The binder, a nanobody, covers an acidic helical stretch and some adjoining loops on a 2Fe-2S iron-sulfur cluster binding domain-containing protein from Sphingomonadales. Every structure and binding effect here is computed, and none is measured.

Target sequence: MTLVTVRRRDGTTQSLDWTGAGSLMEALRDAGHDVAGTCGGSCSCGTCHVYVDADAVAGLVAASEDERDMLDALADVVAVTPCSRLACQLRCDGRAALAIEIAPQP

Starting nanobody: QVQLQESGGGLVQAGGSLRLSCAASGYVSSIILMGWYRQAPGKEREFVAAILSGGSTNYADSVKGRFTISRDNAKNTVYLQMNSLKPEDTAVYYCAAKLKGLRGRKYWGQGTQVTVSS

Backbone model:
């Protein structure tokens, strides 16, 4: 179980318990956050874009080529940084805590 | 490689509407983003709107609520419906595409002129 601290687009912060079922995108959506995931986690829509805390980003599973291609495409429309990930590509990995910020959407 | 062909530009009065089309050919299965950019005389090319392969759309703040991007997958064509046009929308409009595996690179169409008179 991972305690996820979520900074929302409105600047408020909420916590959720991520118990390891499904991706971070599904955990965020089930907790009521605005991550629609219209592509079902296939790396084709970018609606699950988050910024991961810089201290944690290097320890995450490496982004696949498809995730990196989608992040490159998103860079034309929103800020994409080295901390950018698609939440649909992240699984609970047993860490105690993770801080994220939900990226802007149109 | 992809080729992009824009059409639908022209002269229109302020408050009017135009619809731009961009037909894609070549390696169209690799496209992950198609979009529209514009460049007015003496200005840098700026983002207008994009549609991602999953169907999500994004708009520049200056056009949000007035412009709509859509896609016809059978024709590999994207459209930009431009409503409530203003003189400041006057520009050459370029279609662009980004492809899998070619990060940092955009393919461009030749552009189509849109002129909005007051």
């Amino acid at each position: 179980m991972t305690l996820v601290t979520v900074r929302r687009r409105d600047g408020t912060t909420q916590s959720l318990d991520w118990t390891g079922a499904g991706s971070l995108m599904e955990a965020l959506r089930d907790a009521g956050h605005d991550v629609a995931g219209t592509c079902g986690g296939s790396c084709s829509c970018g609606t699950c874009h988050v910024y991961v805390d810089a201290d944690a980003v290097a320890g995450l599973v490496a982004a696949s080529e498809d995730e990196r291609d989608m992040l490159d495409a998103l860079a034309d429309v929103v800020a994409v940084t080295p901390c950018s990930r698609l939440a649909c590509q992240l699984r609970c990995d047993g860490r105690a805590a993770l801080a994220i910020e939900i990226a802007p959407q149109p | 490689q992809v080729q992009l062909q824009e059409s639908g530009g022209g002269l229109v009065q302020a408050g009017g509407s135009l619809r731009l089309s961009c037909a894609a050919s070549g390696y169209v299965s690799s496209i992950i983003l198609m979009g529209w950019y514009r460049q007015a005389p003496g200005k840098e090319r700026e983002f207008v709107a994009a549609i991602l392969s999953g169907g999500s759309t994004n708009y520049a703040d200056s056009v949000k609520g007035r412009f709509t991007i859509s896609r016809d997958n059978a024709k590999n064509t994207v459209y930009l419906q431009m409503n409530s046009l203003k003189p400041e929308d006057t520009a050459v409009y370029y279609c662009a595409a980004k492809l899998k595996g070619l990060r940092g690179r955009k393919y461009w169409g030749q552009g189509t002129q849109v002129t909005v008179s007051s």

Numbering is sequential along each chain, with no antibody scheme applied. The target's helical surface mixes the acids E65, D66, D69, D72 and D76 with the nonpolar M70, A73, L74 and V77, and its loops contribute S44, C45 and P106. The nanobody's three variable loops share this ground: CDR1 lies over A73, CDR2 meets the target's loops, and CDR3 faces the acids.

Every mutation is in the nanobody. Each mutant is made from, and compared with, the best design so far, which we call the incumbent.

## Mutant 1

Q: Is predicted binding gained or reduced with G to Q at position 54, K to H at 98 and R to Q at 103?

A: Reduced, and no reliable pose emerges. In CDR3, K98 forms salt bridges to target D72 and D76, and R103 to E65 and D69; in CDR2, G54 bonds backbone to backbone with target S44. Losing positive charge opposite the acids is a plausible cause, though the mutations cannot be separated.

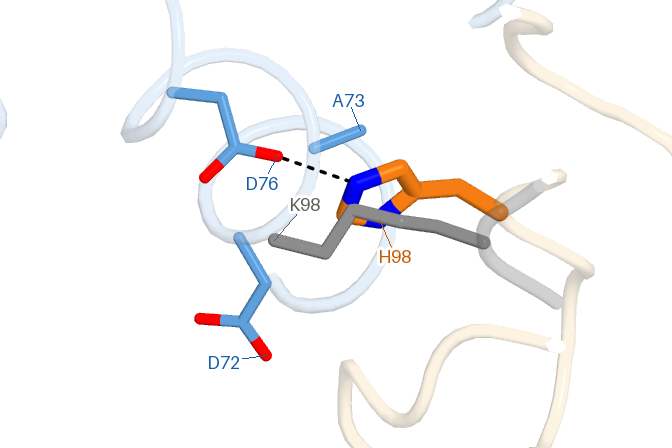
K to H at position 98 near target D72, A73 and D76, with the old side chain gray, the new one orange and target residues blue. The close-ups each come from a single predicted structure, whose polar contacts are dashed; the description keeps to bonds found in a majority of the models.

## Mutant 2

Q: We need a binder at least as good as the incumbent. Is L to V at position 33 predicted to clear that bar?

A: No, it falls far short. L33, in CDR1, rests against target A73, and with the shorter, branched valine the complex cannot be placed with confidence. That modest contact does not explain so large a drop.

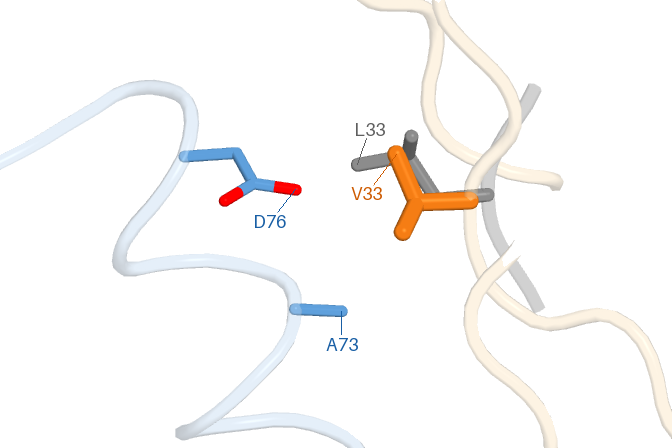
L to V at position 33, beside target A73 and D76.

## Mutant 3

Q: What does L to F at position 52 do to predicted binding?

A: Nothing notable. L52, in CDR2, only grazes the target, whereas phenylalanine settles against target M70, A73, L74 and V77. The ring suits that nonpolar patch, but fuller contact brings no clear gain, and the incumbent stays.

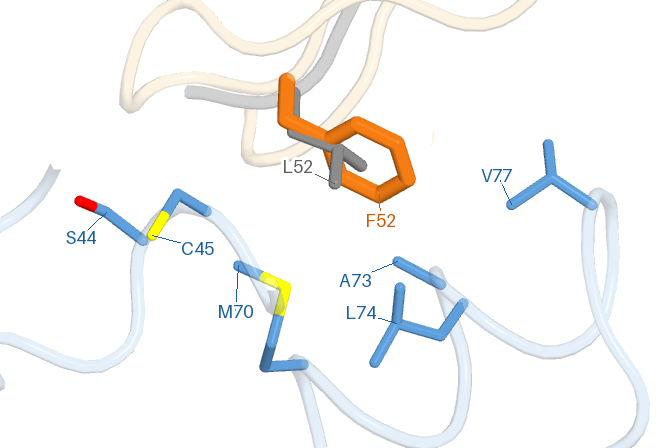
L to F at position 52, among target M70, A73, L74 and V77.

## Mutant 4

Q: Is modelled binding gained or reduced with S to Q at position 53?

A: Neither; it is about the same. This CDR2 serine hydrogen-bonds to the backbone of target S44. Glutamine leans on S44 instead, while binder L52 picks up contact with target P106. The serine's bond appears replaceable.

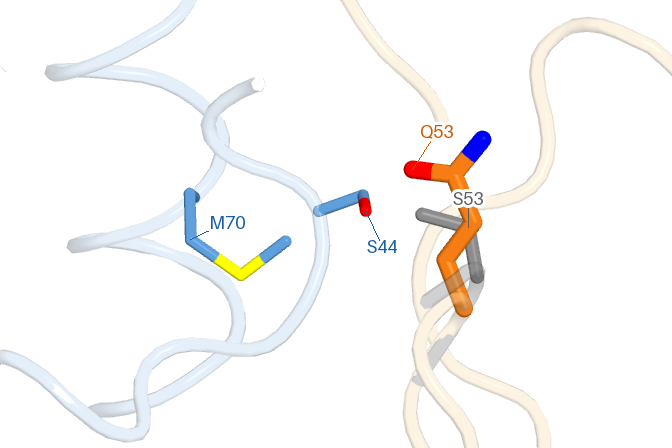
S to Q at position 53, near target S44 and M70.

## Mutant 5

Q: Are L to F at position 52, S to T at 56 and G to R at 101 expected at least to match the incumbent?

A: Yes, and they surpass it. In CDR3, R101 keeps glycine's backbone bond to target D69, adds salt bridges to D66 and D69, and lies along E65. In CDR2, F52 covers the nonpolar patch, while T56 loses serine's bond to the backbone of target C45. Binder L33 also reaches target D76. Since F52 alone changes little, arginine is the likeliest contributor, though it is not isolated here. All three mutations carry forward.

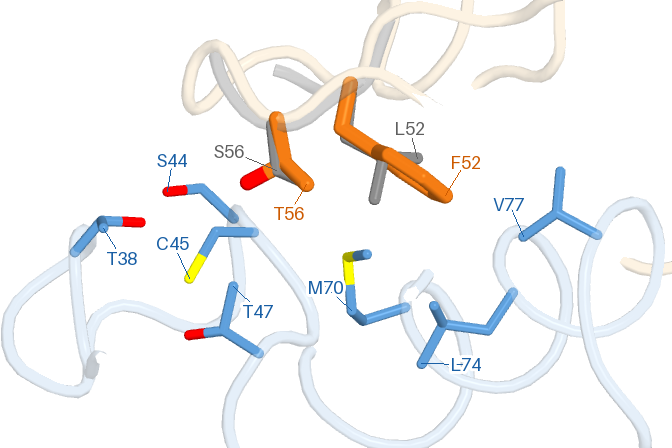
L to F at position 52 and S to T at 56, with target C45, T47, M70, L74 and V77.

## Mutant 6

Q: What does R to A at position 101 do to computed binding?

A: It weakens binding. Alanine retains the backbone bond to target D69 but gives up the salt bridges to D66 and D69 and the contact with E65. This single mutation isolates the arginine side chain, whose charge and reach probably both help.

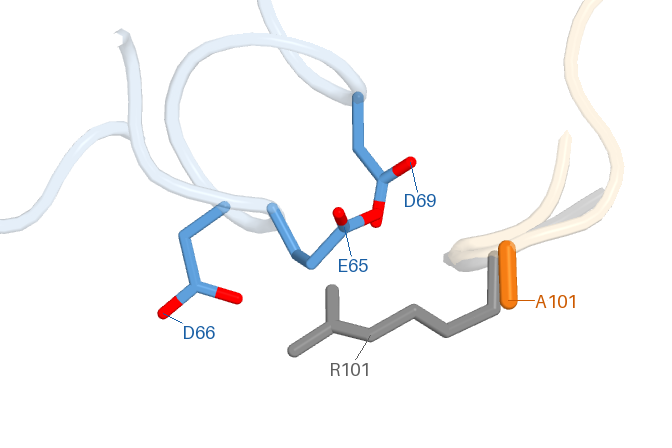
R to A at position 101, facing target E65, D66 and D69.

## Mutant 7

Q: Is predicted binding gained or reduced with G to L at position 54, K to Y at 98 and R to Y at 101?

A: Greatly reduced, with no dependable pose. Neutral tyrosines cannot reproduce the salt bridges of K98 to target D72 and D76, or of R101 to D66 and D69. That may account for the loss, but the share of leucine, replacing the glycine beside target S44, is unknown.

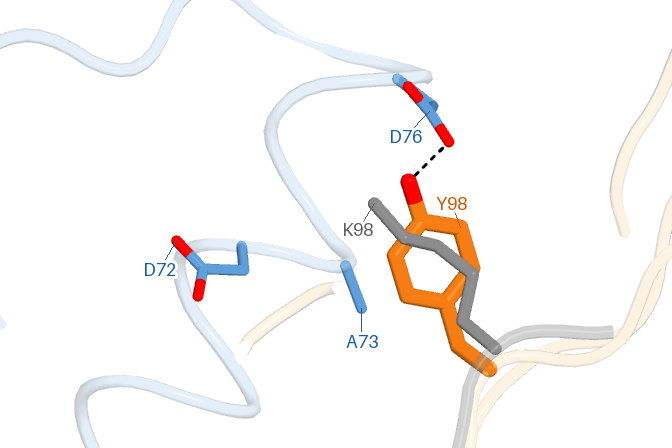
K to Y at position 98, near target D72, A73 and D76.

## Mutant 8

Q: Do T to S at position 57, N to D at 58 and R to K at 101 keep predicted binding at the incumbent's level or above?

A: No, they fall short. In CDR2, position 57 just brushes target P106 either way. D58 still touches target V77 and P106, but loses asparagine's bond to the P106 backbone and brings negative charge toward an acidic target. K101, though positive, makes none of arginine's salt bridges, and binder L33 slips off target D76. Either D58 or K101 could be responsible.

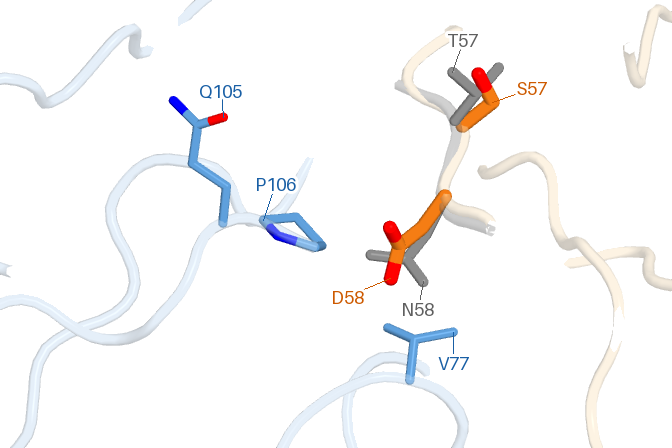
N to D at position 58 and T to S at 57, near target V77, Q105 and P106.

## Mutant 9

Q: What does N to A at position 58 do to modelled binding?

A: It strengthens binding, and this becomes the incumbent. Alanine keeps contact with target V77 and P106, although the bond to the P106 backbone goes, as does binder L33's contact with target D76. A small nonpolar group may suit these neighbours better than an amide that must shed water to fit.

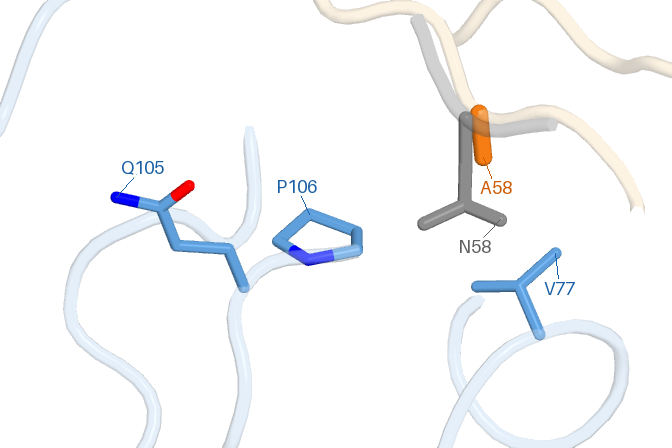
N to A at position 58, near target V77, Q105 and P106.

## Mutant 10

Q: Is computed binding gained or reduced with R to N at position 101, R to H at 103 and G to K at 104?

A: Sharply reduced. N101 keeps its backbone bond to target D69 but forms no salt bridges. H103 hardly reaches the helix that arginine gripped, and K104 loses glycine's backbone bond to target D72. Binder K98 also loses its bonds to D72, and I32 leaves target A73. A new salt bridge from binder K100 to target D66 does not compensate, suggesting that where a charge sits matters.

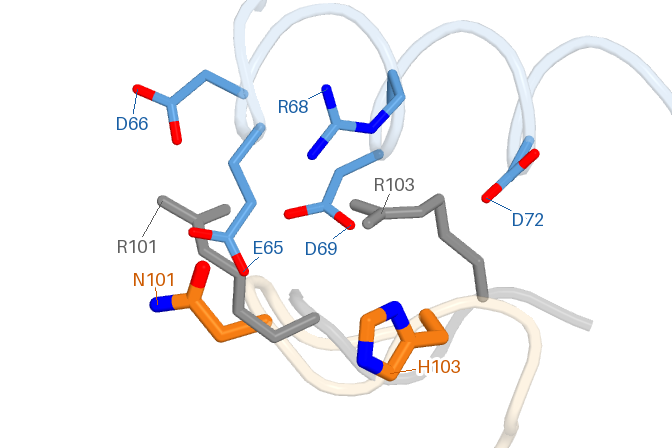
R to H at position 103 and R to N at 101, opposite target E65, D66, R68, D69 and D72.

## Mutant 11

Q: We want to match or beat the incumbent. Is I to L at position 32 predicted to do so?

A: Yes, it roughly matches it, without replacing it. I32, in CDR1, touches target D69 and A73, and leucine keeps only D69. The A73 contact seems to matter little from this position.

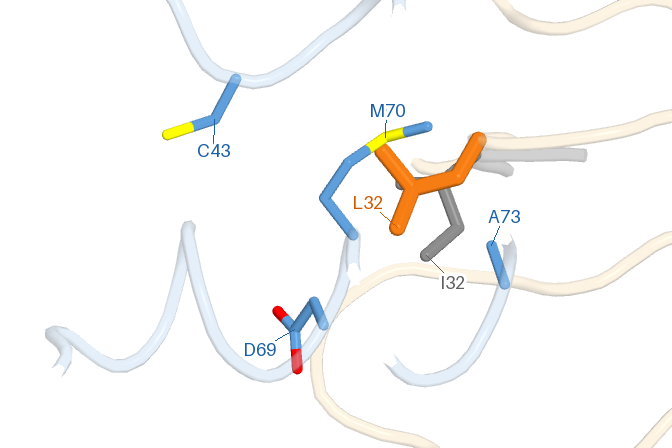
I to L at position 32, near target D69, M70 and A73.

## Mutant 12

Q: What do S to I at position 53, L to R at 102 and K to H at 106 do to predicted binding?

A: They strengthen it, and all carry forward. I53 lies against target S44, which serine by now only skims. In CDR3, R102 lightly touches target D72, where leucine had no steady contact, and adds positive charge near the acids. H106 trades lysine's salt bridge with target D76 for a hydrogen bond and close packing. Binder K98 loses its bonds to target D76 and the D72 backbone, so the gain comes despite lost salt bridges. No mutation can take sole credit.

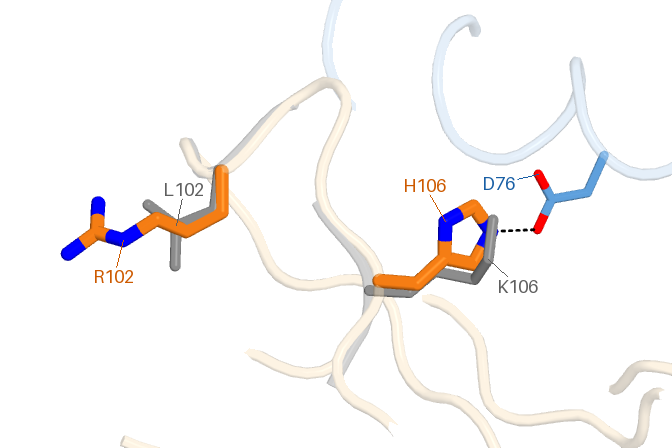
K to H at position 106 and L to R at 102, with target D76.

## Mutant 13

Q: On this incumbent, is modelled binding gained or reduced with I to L at position 32?

A: Neither. Leucine again keeps target D69, this time exchanging A73 for M70, while binder T56 gains contact with target T47. Swapping one nonpolar contact for another appears to be an even trade.

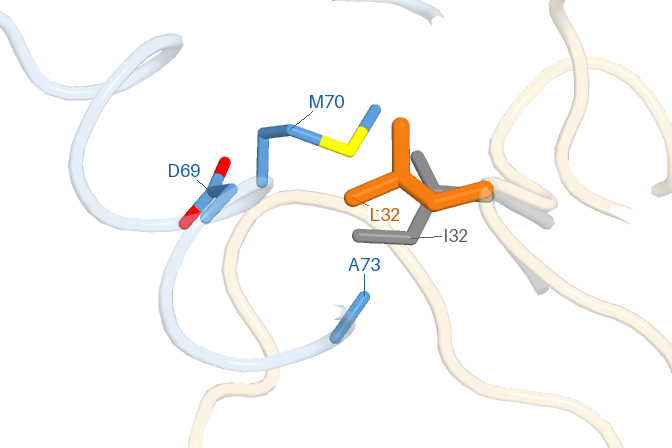
I to L at position 32, beside target D69, M70 and A73.

## Mutant 14

Q: Are I to L at position 32, L to V at 33 and R to I at 105 expected to be at least as good as the incumbent?

A: Yes, they are about level with it. L32 touches target M70 as well as D69 and A73, V33 keeps A73, and binder T56 again meets target T47. Position 105, in CDR3, has no lasting target contact with either residue, which may be why this arginine can be spared.

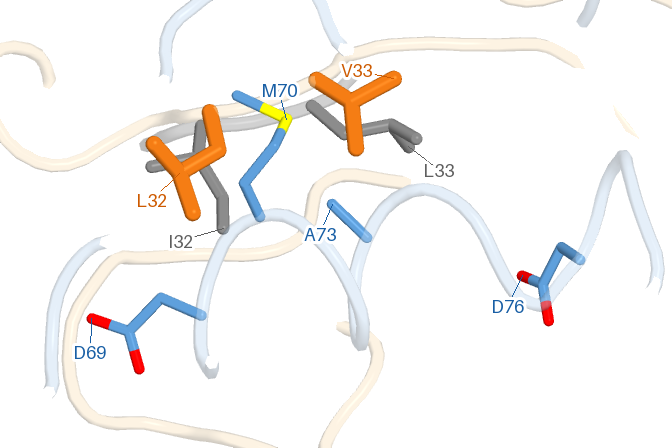
I to L at position 32 and L to V at 33, with target D69, M70, A73 and D76.

## Mutant 15

Q: What do I to A at position 53, G to L at 54 and T to E at 56 do to computed binding?

A: Nothing notable; it holds steady. A53 lets go of target S44, while L54 replaces glycine's backbone bond with packing against target C39 and S44. T56 bonds to the backbone of target C45 in this incumbent; E56 bonds to that of G46 instead and touches P106. Gains and losses may cancel, and L54 alone now looks an unlikely cause of mutant 7's drop.

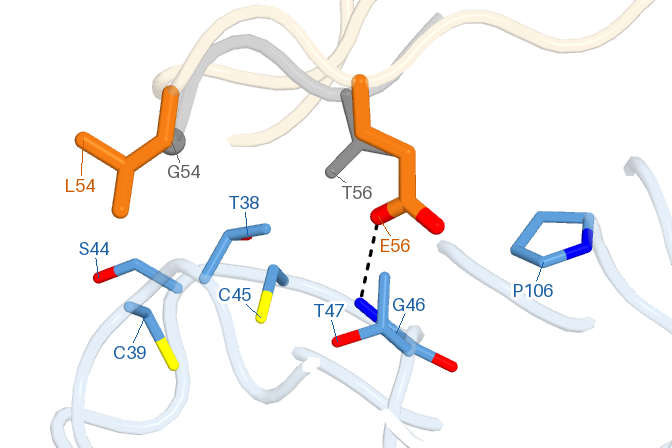
T to E at position 56 and G to L at 54, near target C39, S44, C45, G46 and P106.

## Mutant 16

Q: Is predicted binding gained or reduced with F to R at position 52, R to E at 103 and G to L at 104?

A: Heavily reduced, and the pose becomes uncertain. Judging from the incumbent, R52 would put a charge on the target's nonpolar patch, E103 would face like charges at target E65 and D69, and L104 might disturb the backbone bond to target D72. Any of these could contribute.

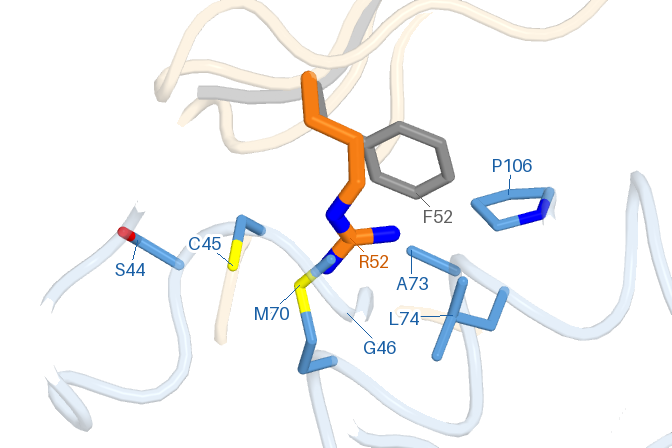
F to R at position 52, laid onto the earlier design's pose, near target M70, A73 and L74.

## Mutant 17

Q: Is L to V at position 33, by itself, predicted to meet or exceed the present incumbent?

A: Yes, it about matches it. Valine keeps the contact with target A73, though binder F52 loses V77. The mutation so costly in mutant 2 is tolerated here. Perhaps the improved interface has more to spare, but the contacts do not settle it.

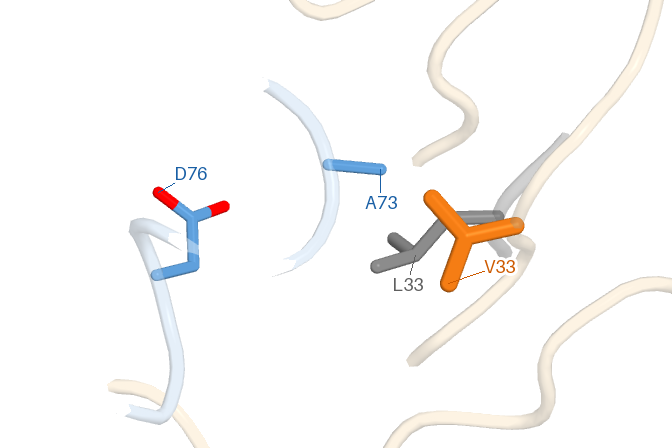
L to V at position 33, next to target A73 and D76.

## The resulting design

The best design overall is mutant 12, carrying F52, I53, T56, A58, R101, R102 and H106. Its predicted binding is far better than the starting nanobody's, and its modelled interface is moderately confident.

Final nanobody: QVQLQESGGGLVQAGGSLRLSCAASGYVSSIILMGWYRQAPGKEREFVAAIFIGGTTAYADSVKGRFTISRDNAKNTVYLQMNSLKPEDTAVYYCAAKLKRRRGRHYWGQGTQVTVSS

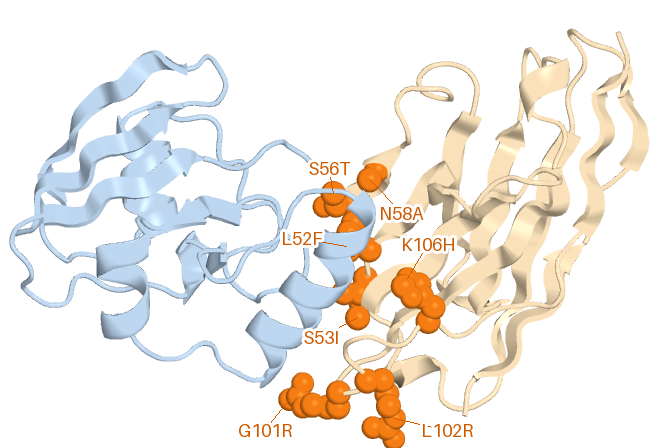
The whole final complex, with the target pale blue, the binder pale orange and side chains that differ from the start as orange spheres.

The predictions favor a CDR3 that lays positive side chains along the target's acids. Arginine at binder position 101, against target D66 and D69, has the clearest support. Binder K98, R103 and G104 serve target E65, D69 and D72, and every mutant altering them fares worse, though always alongside other mutations. Target D76 accepts hydrogen bonds from binder H106 and framework Y37.

On the target's nonpolar surface, the predictions favor alanine at binder position 58 and accept leucine or phenylalanine at 52, with framework F47 also against target V77. Aliphatic residues suit binder positions 32 and 33, although valine at 33 depends on the background. Binder positions 53, 54 and 56 tolerate varied chemistry.

The predictions argue against removing or reversing the CDR3 charges that pair with the target's acidic helix, H106 being a tolerated exception. More tentatively, they disfavor bulk at binder position 104, a charge at 52 and an acid at 58.